# A minibinder against an ASCH domain protein

The target is an ASCH domain-containing protein from Candidatus Accumulibacter: MQTNTKPRVGYGQGWAETAEITGPVVRVRTGVTVQRGEYRGINGKPAAFVWRDEVTEVPAREIIVRVGREGAWLWEGRTRIDVRTAFPNNKEAARLVRSFQDWQRFFEKYYDANRPQRFFWGRYHQEGLSLARQLQAALIDVAVVRYQRPTEDPQAHAVEELDL

The starting binder has 83 residues: MSSFRGYEVEYSSDPEYNRELYEILINIAESLDPDNLEELKAKIIFYKFARMAAKLLKDKKEVKENSKIIKKLKKKYVKLSAQ

Structure prediction before any mutation:
């Protein structure tokens, strides 16, 4: 249940039809529960609004967590990418690299192409999804992270994308 | 200016502008329901916008407080997204 406080004094939900607005403006995409409105600061000056924007959504950069050979775990389209190069200055994402590398190495060490059913895919994907969710949290404002089974998984199908 | 997924915030060199902007961003962030996944994503984003305004104001105390809140909310996001 939401326990956070309501907007501060002077902030309203309604739209002002004729108010002159000279302060900061904040625009919010439609589809979030935040309503378009006029905010007035503590001293009553017009200020930035929570604005429900019509869809002018900037397309989100989409990246895929998928285990591969030769150290691969992150992709953009069909191209292997390095999280540190793709998202420079994101220390949170960089801190996940060791965990993803260990996860990828586990696959490379224990997957046997002659007996693919012996690899514990369920547990492996639970771990991969856990890491992918952490990566999504680190990239919450810059990318959409999706998770995909590798073709080595006998239950792999066409691209399985999970929204995170 | 910072922009992602239809959220747009423009900062200024004027500290009075940025101070008022900070308060608005905090108001928005605080109004969002942390138990709703889409609102939680937005809540995190607005606290990050607010933290940038605090950085421009050189308000180290608010930068630290917002960073703590962002960290807690990201942990909640990971848990909530797993359900």
């Amino acid at each position: 249940m939401q326990t956070n406080t309501k907007p501060r004094v002077g902030y309203g939900q309604g739209w002002a039809e004729t108010a002159e607005i000279t302060g900061p403006v904040v625009r919010v995409r439609t589809g979030v529960t935040v309503q378009r409105g006029e905010y007035r600061g503590i001293n009553g000056k017009p200020a930035a609004f929570v604005w429900r924007d019509e869809v002018t959504e900037v397309p989100a950069r989409e990246i895929i967590v998928r285990v591969g050979r030769e150290g691969a775990w992150l992709w953009e389209g069909r191209t292997r990418i390095d999280v540190r190069t793709a998202f420079p200055n994101n220390k949170e994402a960089a801190r996940l690299v060791r965990s993803f590398q260990d996860w990828q190495r586990f696959f490379e060490k224990y997957y046997d192409a002659n007996r693919p059913q012996r690899f514990f895919w369920g547990r492996y994907h639970q771990e991969g999804l856990s890491l992918a969710r952490q990566l999504q949290a680190a990239l919450i404002d810059v990318a959409v992270v999706r998770y995909q089974r590798p073709t080595e998984d006998p239950q792999a199908h066409a691209v399985e994308e999970l929204d995170l | 200016m910072s922009s992602f997924r239809g959220y747009e915030v423009e900062y200024s060199s004027d500290p009075e502008y940025n101070r008022e902007l900070y308060e608005i961003l905090i108001n928005i962030a605080e109004s969002l329901d942390p138990d709703n996944l889409e609102e939680l994503k937005a809540k995190i984003i607005f606290y990050k916008f607010a933290r940038m305004a605090a950085k421009l104001l050189k308000d180290k105390k608010e930068v630290k407080e917002n960073s703590k809140i962002i960290k807690k909310l990201k942990k909640k996001y990971v848990k909530l997204s797993a359900q």

The site has two main parts. On one side, the binder's short strands and first helix meet the target around Pro24, Val26, Arg27 to Arg29, and Glu57. On the other, binder helix 3 lies along the target helix carrying Arg133 to Ala137 and reaches Glu92, while helix 2 meets the target loop at Ile140 and Asp141.

All structures and binding changes here come from a computational model, with nothing measured. Each trial is compared with the parent, the best design up to that point.

## The first strand and the contact with Glu92

Trial 1 is Ser3→Arg, in the binder's first strand, where the serine makes no lasting contact with the target. The variant is predicted to roughly match the parent, which stays. The binder shifts, but the arginine finds no steady partner either, so its charge seems to have little to act on in this pose.

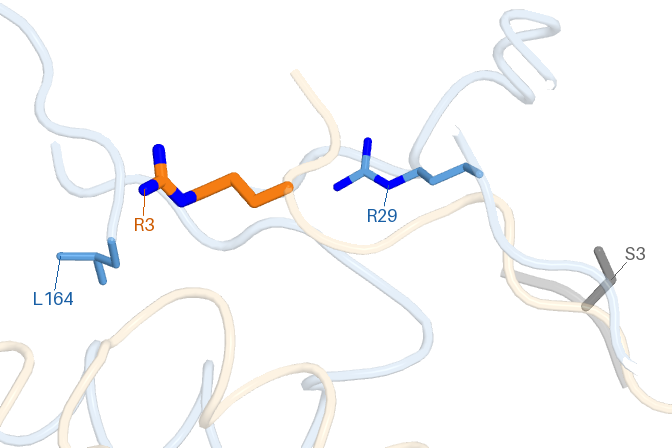
Ser3→Arg near target Arg29 and Leu164, with the old binder laid onto the new pose, the old side chain gray, the new one orange and target residues blue. These views use one predicted model apiece and draw its polar contacts as dashes; the discussion ignores those that don't recur across predictions.

Trial 2 is Lys74→His in helix 3. The lysine lies against target Glu92 and Ala137 and forms a salt bridge with the glutamate. Versus the parent, this is probably the weaker binder, and it is dropped. His74 keeps both neighbours, adds target Ala138 and hydrogen bonds to the Ala137 backbone. Being shorter and mostly neutral, it loses the salt bridge. Binder Arg51 pairs with Glu92 instead, apparently without making up the difference.

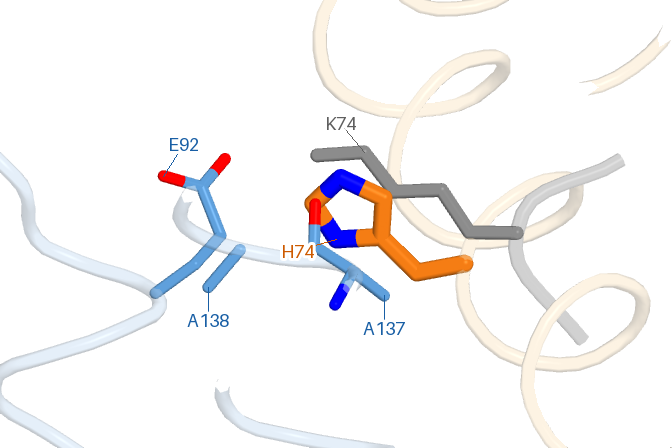
Lys74→His with target Glu92, Ala137 and Ala138.

Trial 3 puts asparagine in place of the unengaged serine, Ser3→Asn. In the model, it seems to bind about as strongly as the parent, and the serine stays. Asn3 only grazes target Val58. The pose shifts and binder Glu20 meets target Gly41 and Ile42, to no evident benefit.

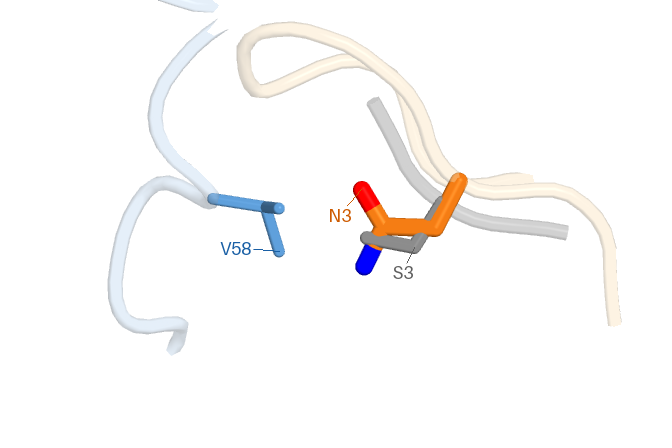
Ser3→Asn beside target Val58.

## The far end of helix 3

Trial 4 is Ser81→Asn, near the binder's C terminus, where the serine just brushes target Arg133. Predicted affinity is badly compromised, and the mutation is discarded. Asn81 gains a backbone hydrogen bond to Arg133 and rests against it and target Leu164, while the binder moves. The added contacts may be a sign of crowding, with the larger side chain pushing the helix out of position.

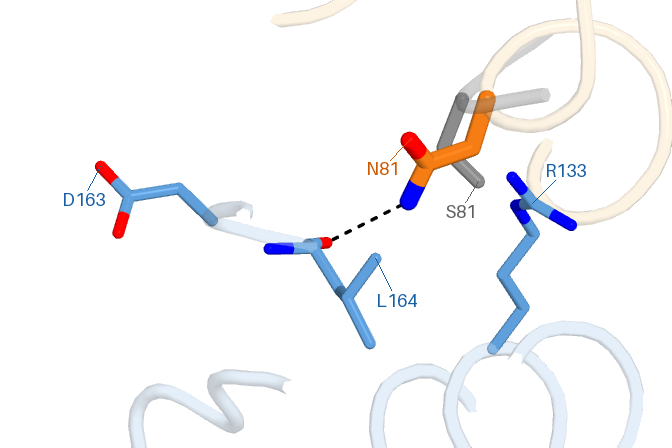
Ser81→Asn with target Arg133, Asp163 and Leu164.

Trial 5 is Tyr77→Phe, one turn back. The tyrosine ring sits on target Gln136, Ala137 and Ile140, and the residue hydrogen bonds to the backbone of target Leu164. Relative to the parent, the mutation is predicted to favor complex formation, and it is carried forward. Phe77 keeps the packing without the hydrogen bond. In helix 1, Glu20 now touches target Gly41, and Ile28 reaches target Val34 and Phe49. Perhaps the hydroxyl's bond did not repay the cost of shedding water, or it held the binder slightly off its best fit.

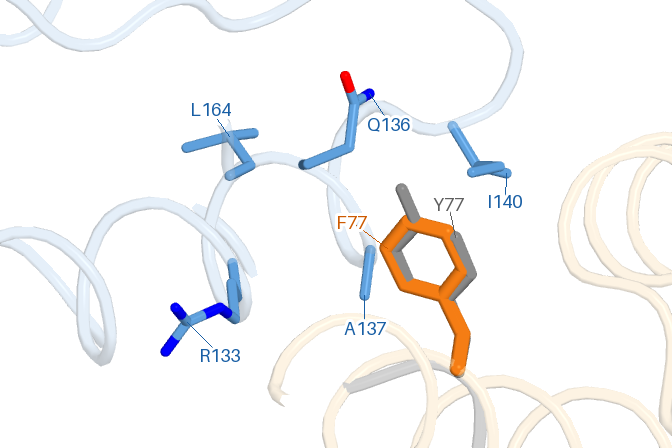
Tyr77→Phe among target Arg133, Gln136, Ala137, Ile140 and Leu164.

## The faces of helices 1 and 3

Trial 6 is Asn27→His in helix 1, where the asparagine is in only glancing contact with target Glu38 and Tyr39. Its computed standing is about level with the parent, so it is not adopted. His27 leans on target Phe49, which looks like an exchange of one peripheral contact for another.

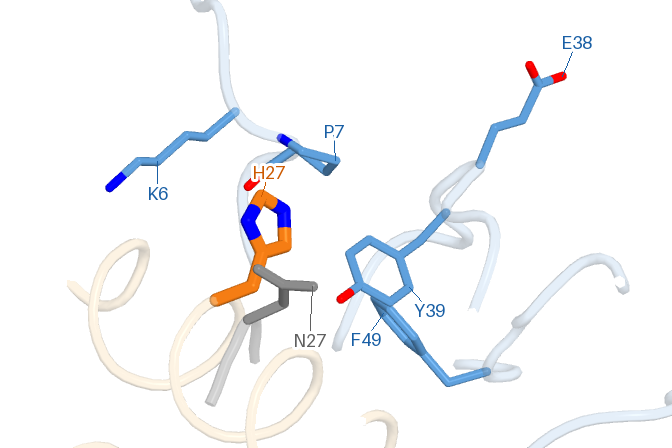
Asn27→His near target Lys6, Pro7, Glu38, Tyr39 and Phe49.

Trial 7 is Lys74→Met. In this parent, the lysine has its packing and its salt bridge to target Glu92, plus a hydrogen bond to the target's Ala137 backbone. The variant is expected to be the weaker binder, and lysine stays. Met74 fits against target Glu92, Ala137 and Ala138 but makes neither polar interaction. Binder Arg51 again pairs with Glu92, the pose shifts, and helix 1 loses some packing. Methionine has nearly lysine's reach, so the missing charge is the likely cause.

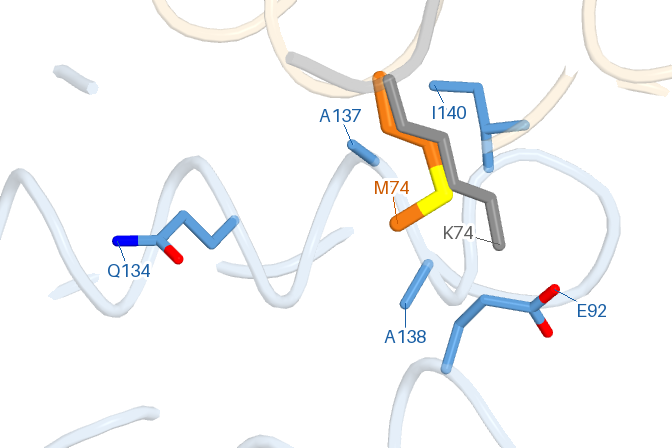
Lys74→Met with target Glu92, Gln134, Ala137, Ala138 and Ile140.

Trial 8 is Ser81→Glu, replacing a serine that now rests on target Arg133. The model suggests much weaker binding than the parent's, and the variant is set aside. Glu81 touches Arg133 and target Leu164 without forming the salt bridge one might expect, and helix 1 loses contact with target Gly41 and Val34. As with asparagine, a larger side chain reaches Leu164 and fares poorly, which suggests limited room.

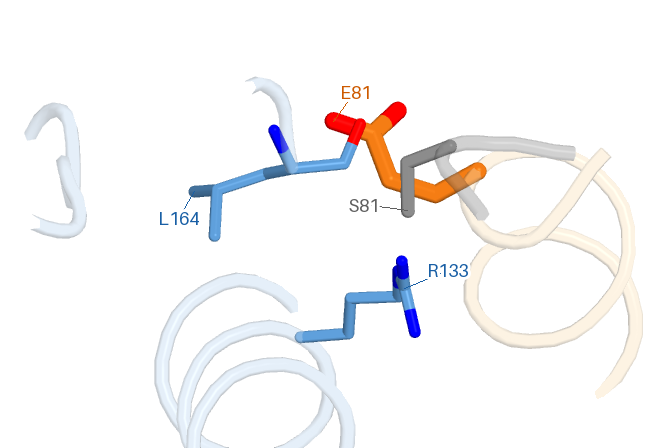
Ser81→Glu beside target Arg133 and Leu164.

Trial 9, Lys74→Glu, reverses the charge of the residue that pairs with target Glu92 and bonds to target Ala137. Computed affinity falls sharply, and the parent stands. Glu74 touches only Ala137, and the binder shifts, losing contacts as far away as its Phe4. Repulsion from Glu92 would explain why an acid does more harm than histidine or methionine.

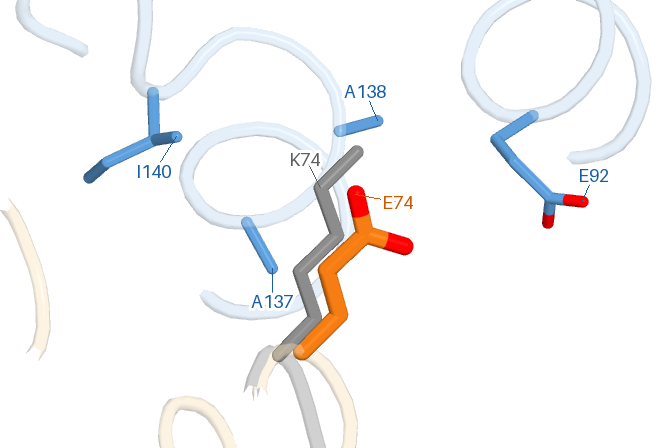
Lys74→Glu with target Glu92, Ala137, Ala138 and Ile140.

Trial 10 combines Leu21→Tyr with Lys74→His. The leucine, in helix 1, lies on target Pro24, and the lysine pairs with target Glu92. Together they are predicted to strongly disfavor the complex, and neither is kept. Tyr21 moves to target Ala48, His74 again lacks the salt bridge, and the shifted binder loses its backbone hydrogen bonds to target Arg27 and Arg29. Histidine alone cost less in an earlier parent, so the bulky tyrosine may add to the damage, but it is never tested alone.

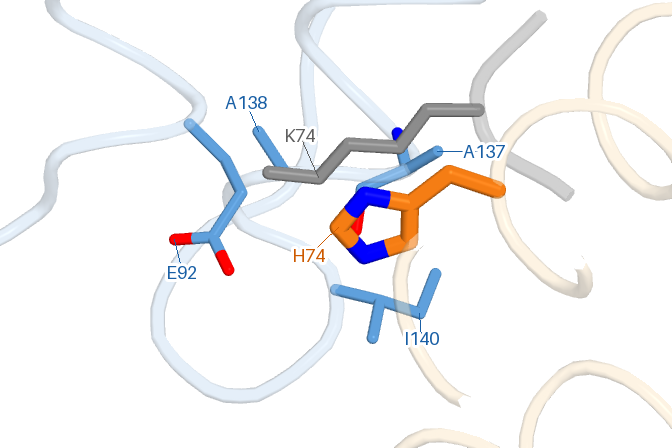
The Lys74→His mutation of this pair, with target Glu92, Ala137, Ala138 and Ile140.

Trial 11 pairs Glu20→Leu with Val78→Trp. The glutamate touches target Pro24 and Gly41, and the valine sits against target Arg133 and Gln134. The pair is predicted to underperform the parent by a wide margin and is dropped. The model cannot place this binder reliably, so there are no new contacts to read. Tryptophan could be too large for the space between the helices, though either mutation may be responsible.

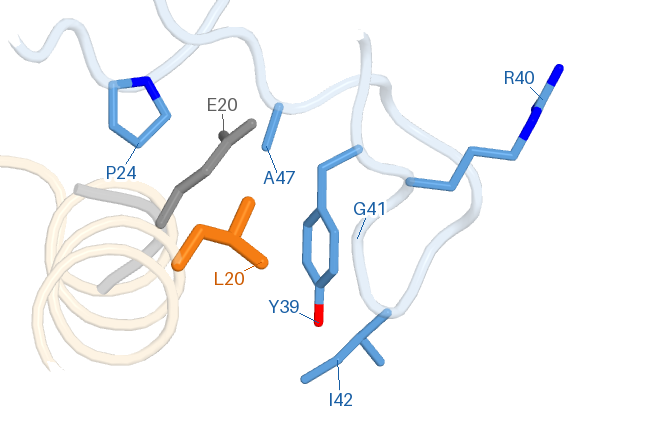
The Glu20→Leu mutation of this pair, with target Pro24, Tyr39, Arg40, Gly41, Ile42 and Ala47.

## The strand edge and the surrounding helices

Trial 12 combines Phe4→Arg with Glu20→Met. The phenylalanine, in the first strand, lies against target Ala60 and Asp141 through Ala143, and the glutamate against target Pro24 and Gly41. This variant is probably a stronger binder than the parent, and both mutations go forward.

The pose shifts. Arg4 lies along target Val58 and Ala60, making a backbone-to-backbone hydrogen bond with Val58, and Met20 meets target Tyr39. Binder Ser2 pairs with the backbone of Ala60 and bonds to target Glu62, while binder Gly6 gives up its bond to target Arg29. The N terminus now runs along the target's strand as in a β-sheet. That pairing could explain the gain, as could a greasier residue at position 20; the two effects cannot be separated.

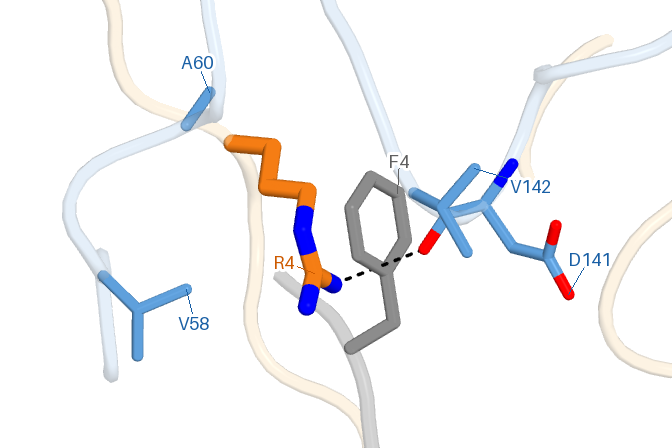
Phe4→Arg with target Val58, Ala60, Asp141 and Val142, the old binder laid onto the new pose.

Trial 13 pairs Val78→Phe with Ser81→Thr. Both old residues touch target Arg133, and the valine also touches target Gln134. Modelled binding is far weaker than the parent's, and both are rejected. The new residues keep those neighbours, and Thr81 adds a backbone hydrogen bond to Arg133, but the binder adopts a different pose. Extra bulk on this face is again a plausible cause, without singling out either mutation.

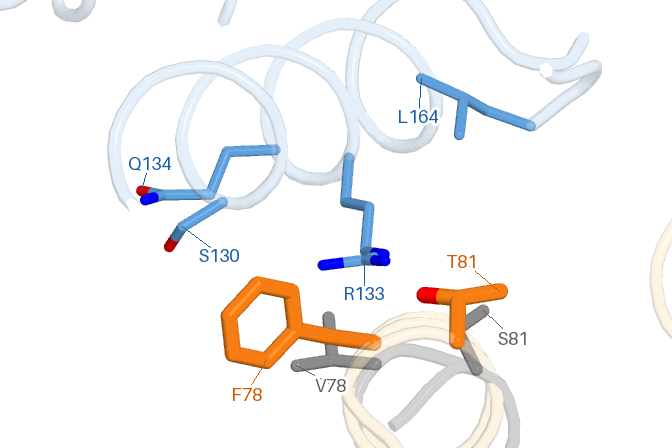
Val78→Phe and Ser81→Thr with target Ser130, Arg133, Gln134 and Leu164, the old binder laid onto the new pose.

Trial 14 returns to Ser3→Arg, in a parent whose serine hydrogen bonds to target Glu57. Predicted affinity improves, and this becomes the parent. Arg3 bonds to the Glu57 backbone and lies across Glu57 and target Val58, with no salt bridge. The same mutation made little difference in trial 1, so the repositioned strand has probably brought a surface within reach of the long side chain.

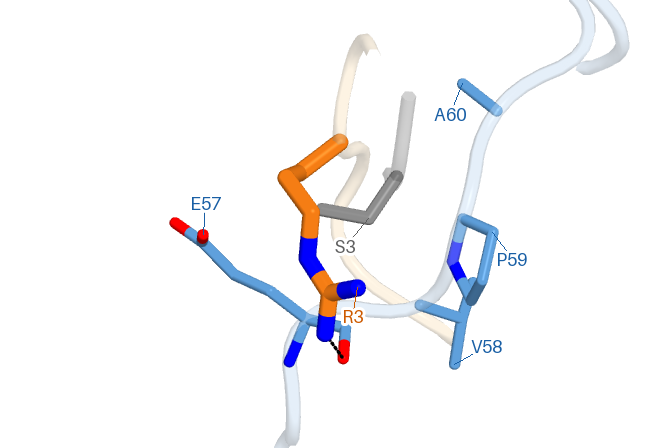
Ser3→Arg along target Glu57, Val58, Pro59 and Ala60.

Trial 15 is Phe77→Met, replacing the ring that covers target Gln136, Ala137 and Ile140. The change is expected to disfavor complex formation, so phenylalanine stays. Met77 keeps Ala137 and Ile140 but loses Gln136, and binder Ile44 comes against Ile140. A thin, flexible chain presumably covers this patch less well than a flat ring.

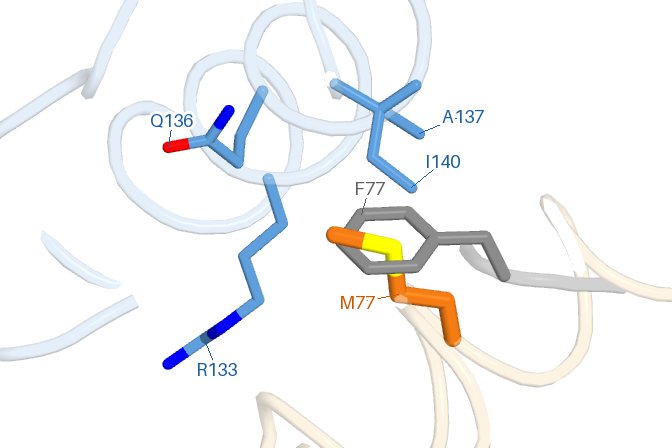
Phe77→Met with target Arg133, Gln136, Ala137 and Ile140.

Trial 16 combines Ser31→Gly in helix 1 with Ala42→Glu in helix 2. Neither old residue is in steady contact with the target. The pair is predicted to underperform the parent and is not kept. The pose shifts, Gly31 has no lasting partner, and Glu42 only skims target Arg52. These contacts do not explain the loss, though glycine may loosen the helix.

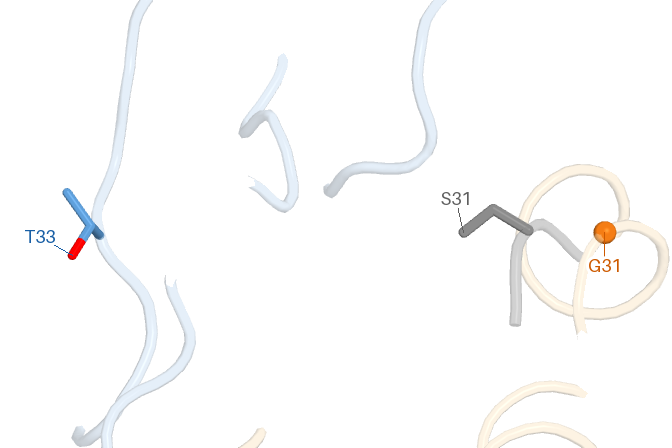
The Ser31→Gly mutation of this pair, near target Thr33.

## The interface as a whole

The best design comes from trial 14 and carries Ser3→Arg, Phe4→Arg, Glu20→Met and Tyr77→Phe. It is predicted to bind far better than the start, with a confidently modelled interface.

Its sequence is: MSRRRGYEVEYSSDPEYNRMLYEILINIAESLDPDNLEELKAKIIFYKFARMAAKLLKDKKEVKENSKIIKKLKKKFVKLSAQ

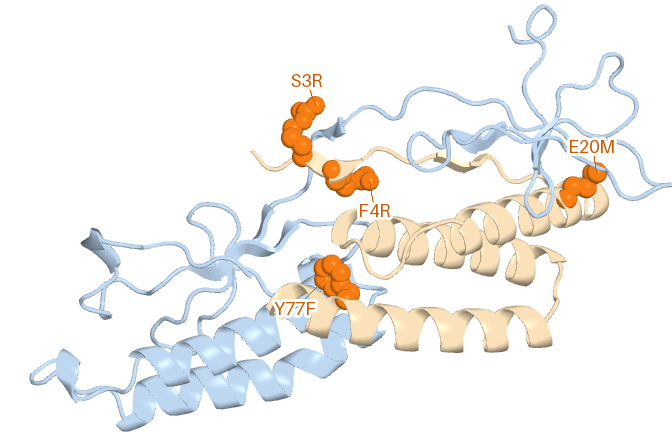
The final complex, with the target pale blue, the binder pale orange and the side chains that differ from the start shown as orange spheres.

The predictions favor a binder whose N terminus pairs with the target backbone, through Ser2, Arg4 and Gly6 to target Ala60, Val58 and Thr56. With that pairing in place, a long arginine at position 3 helps. In helix 1, Tyr17, Met20, Leu21 and Ile24 provide largely hydrophobic cover for target Pro24 and Val26. In helix 2, Lys48 pairs with target Asp141, though it is never varied.

On helix 3, the predictions favor lysine at 74 for target Glu92, phenylalanine at 77 over target Gln136, Ala137 and Ile140, and the compact Val78 and Ser81 against target Arg133. They argue against a neutral or, above all, acidic residue at 74 and against enlarging Ser81. Aromatics at 21 and 78 are also suspect, although each appears only alongside another mutation.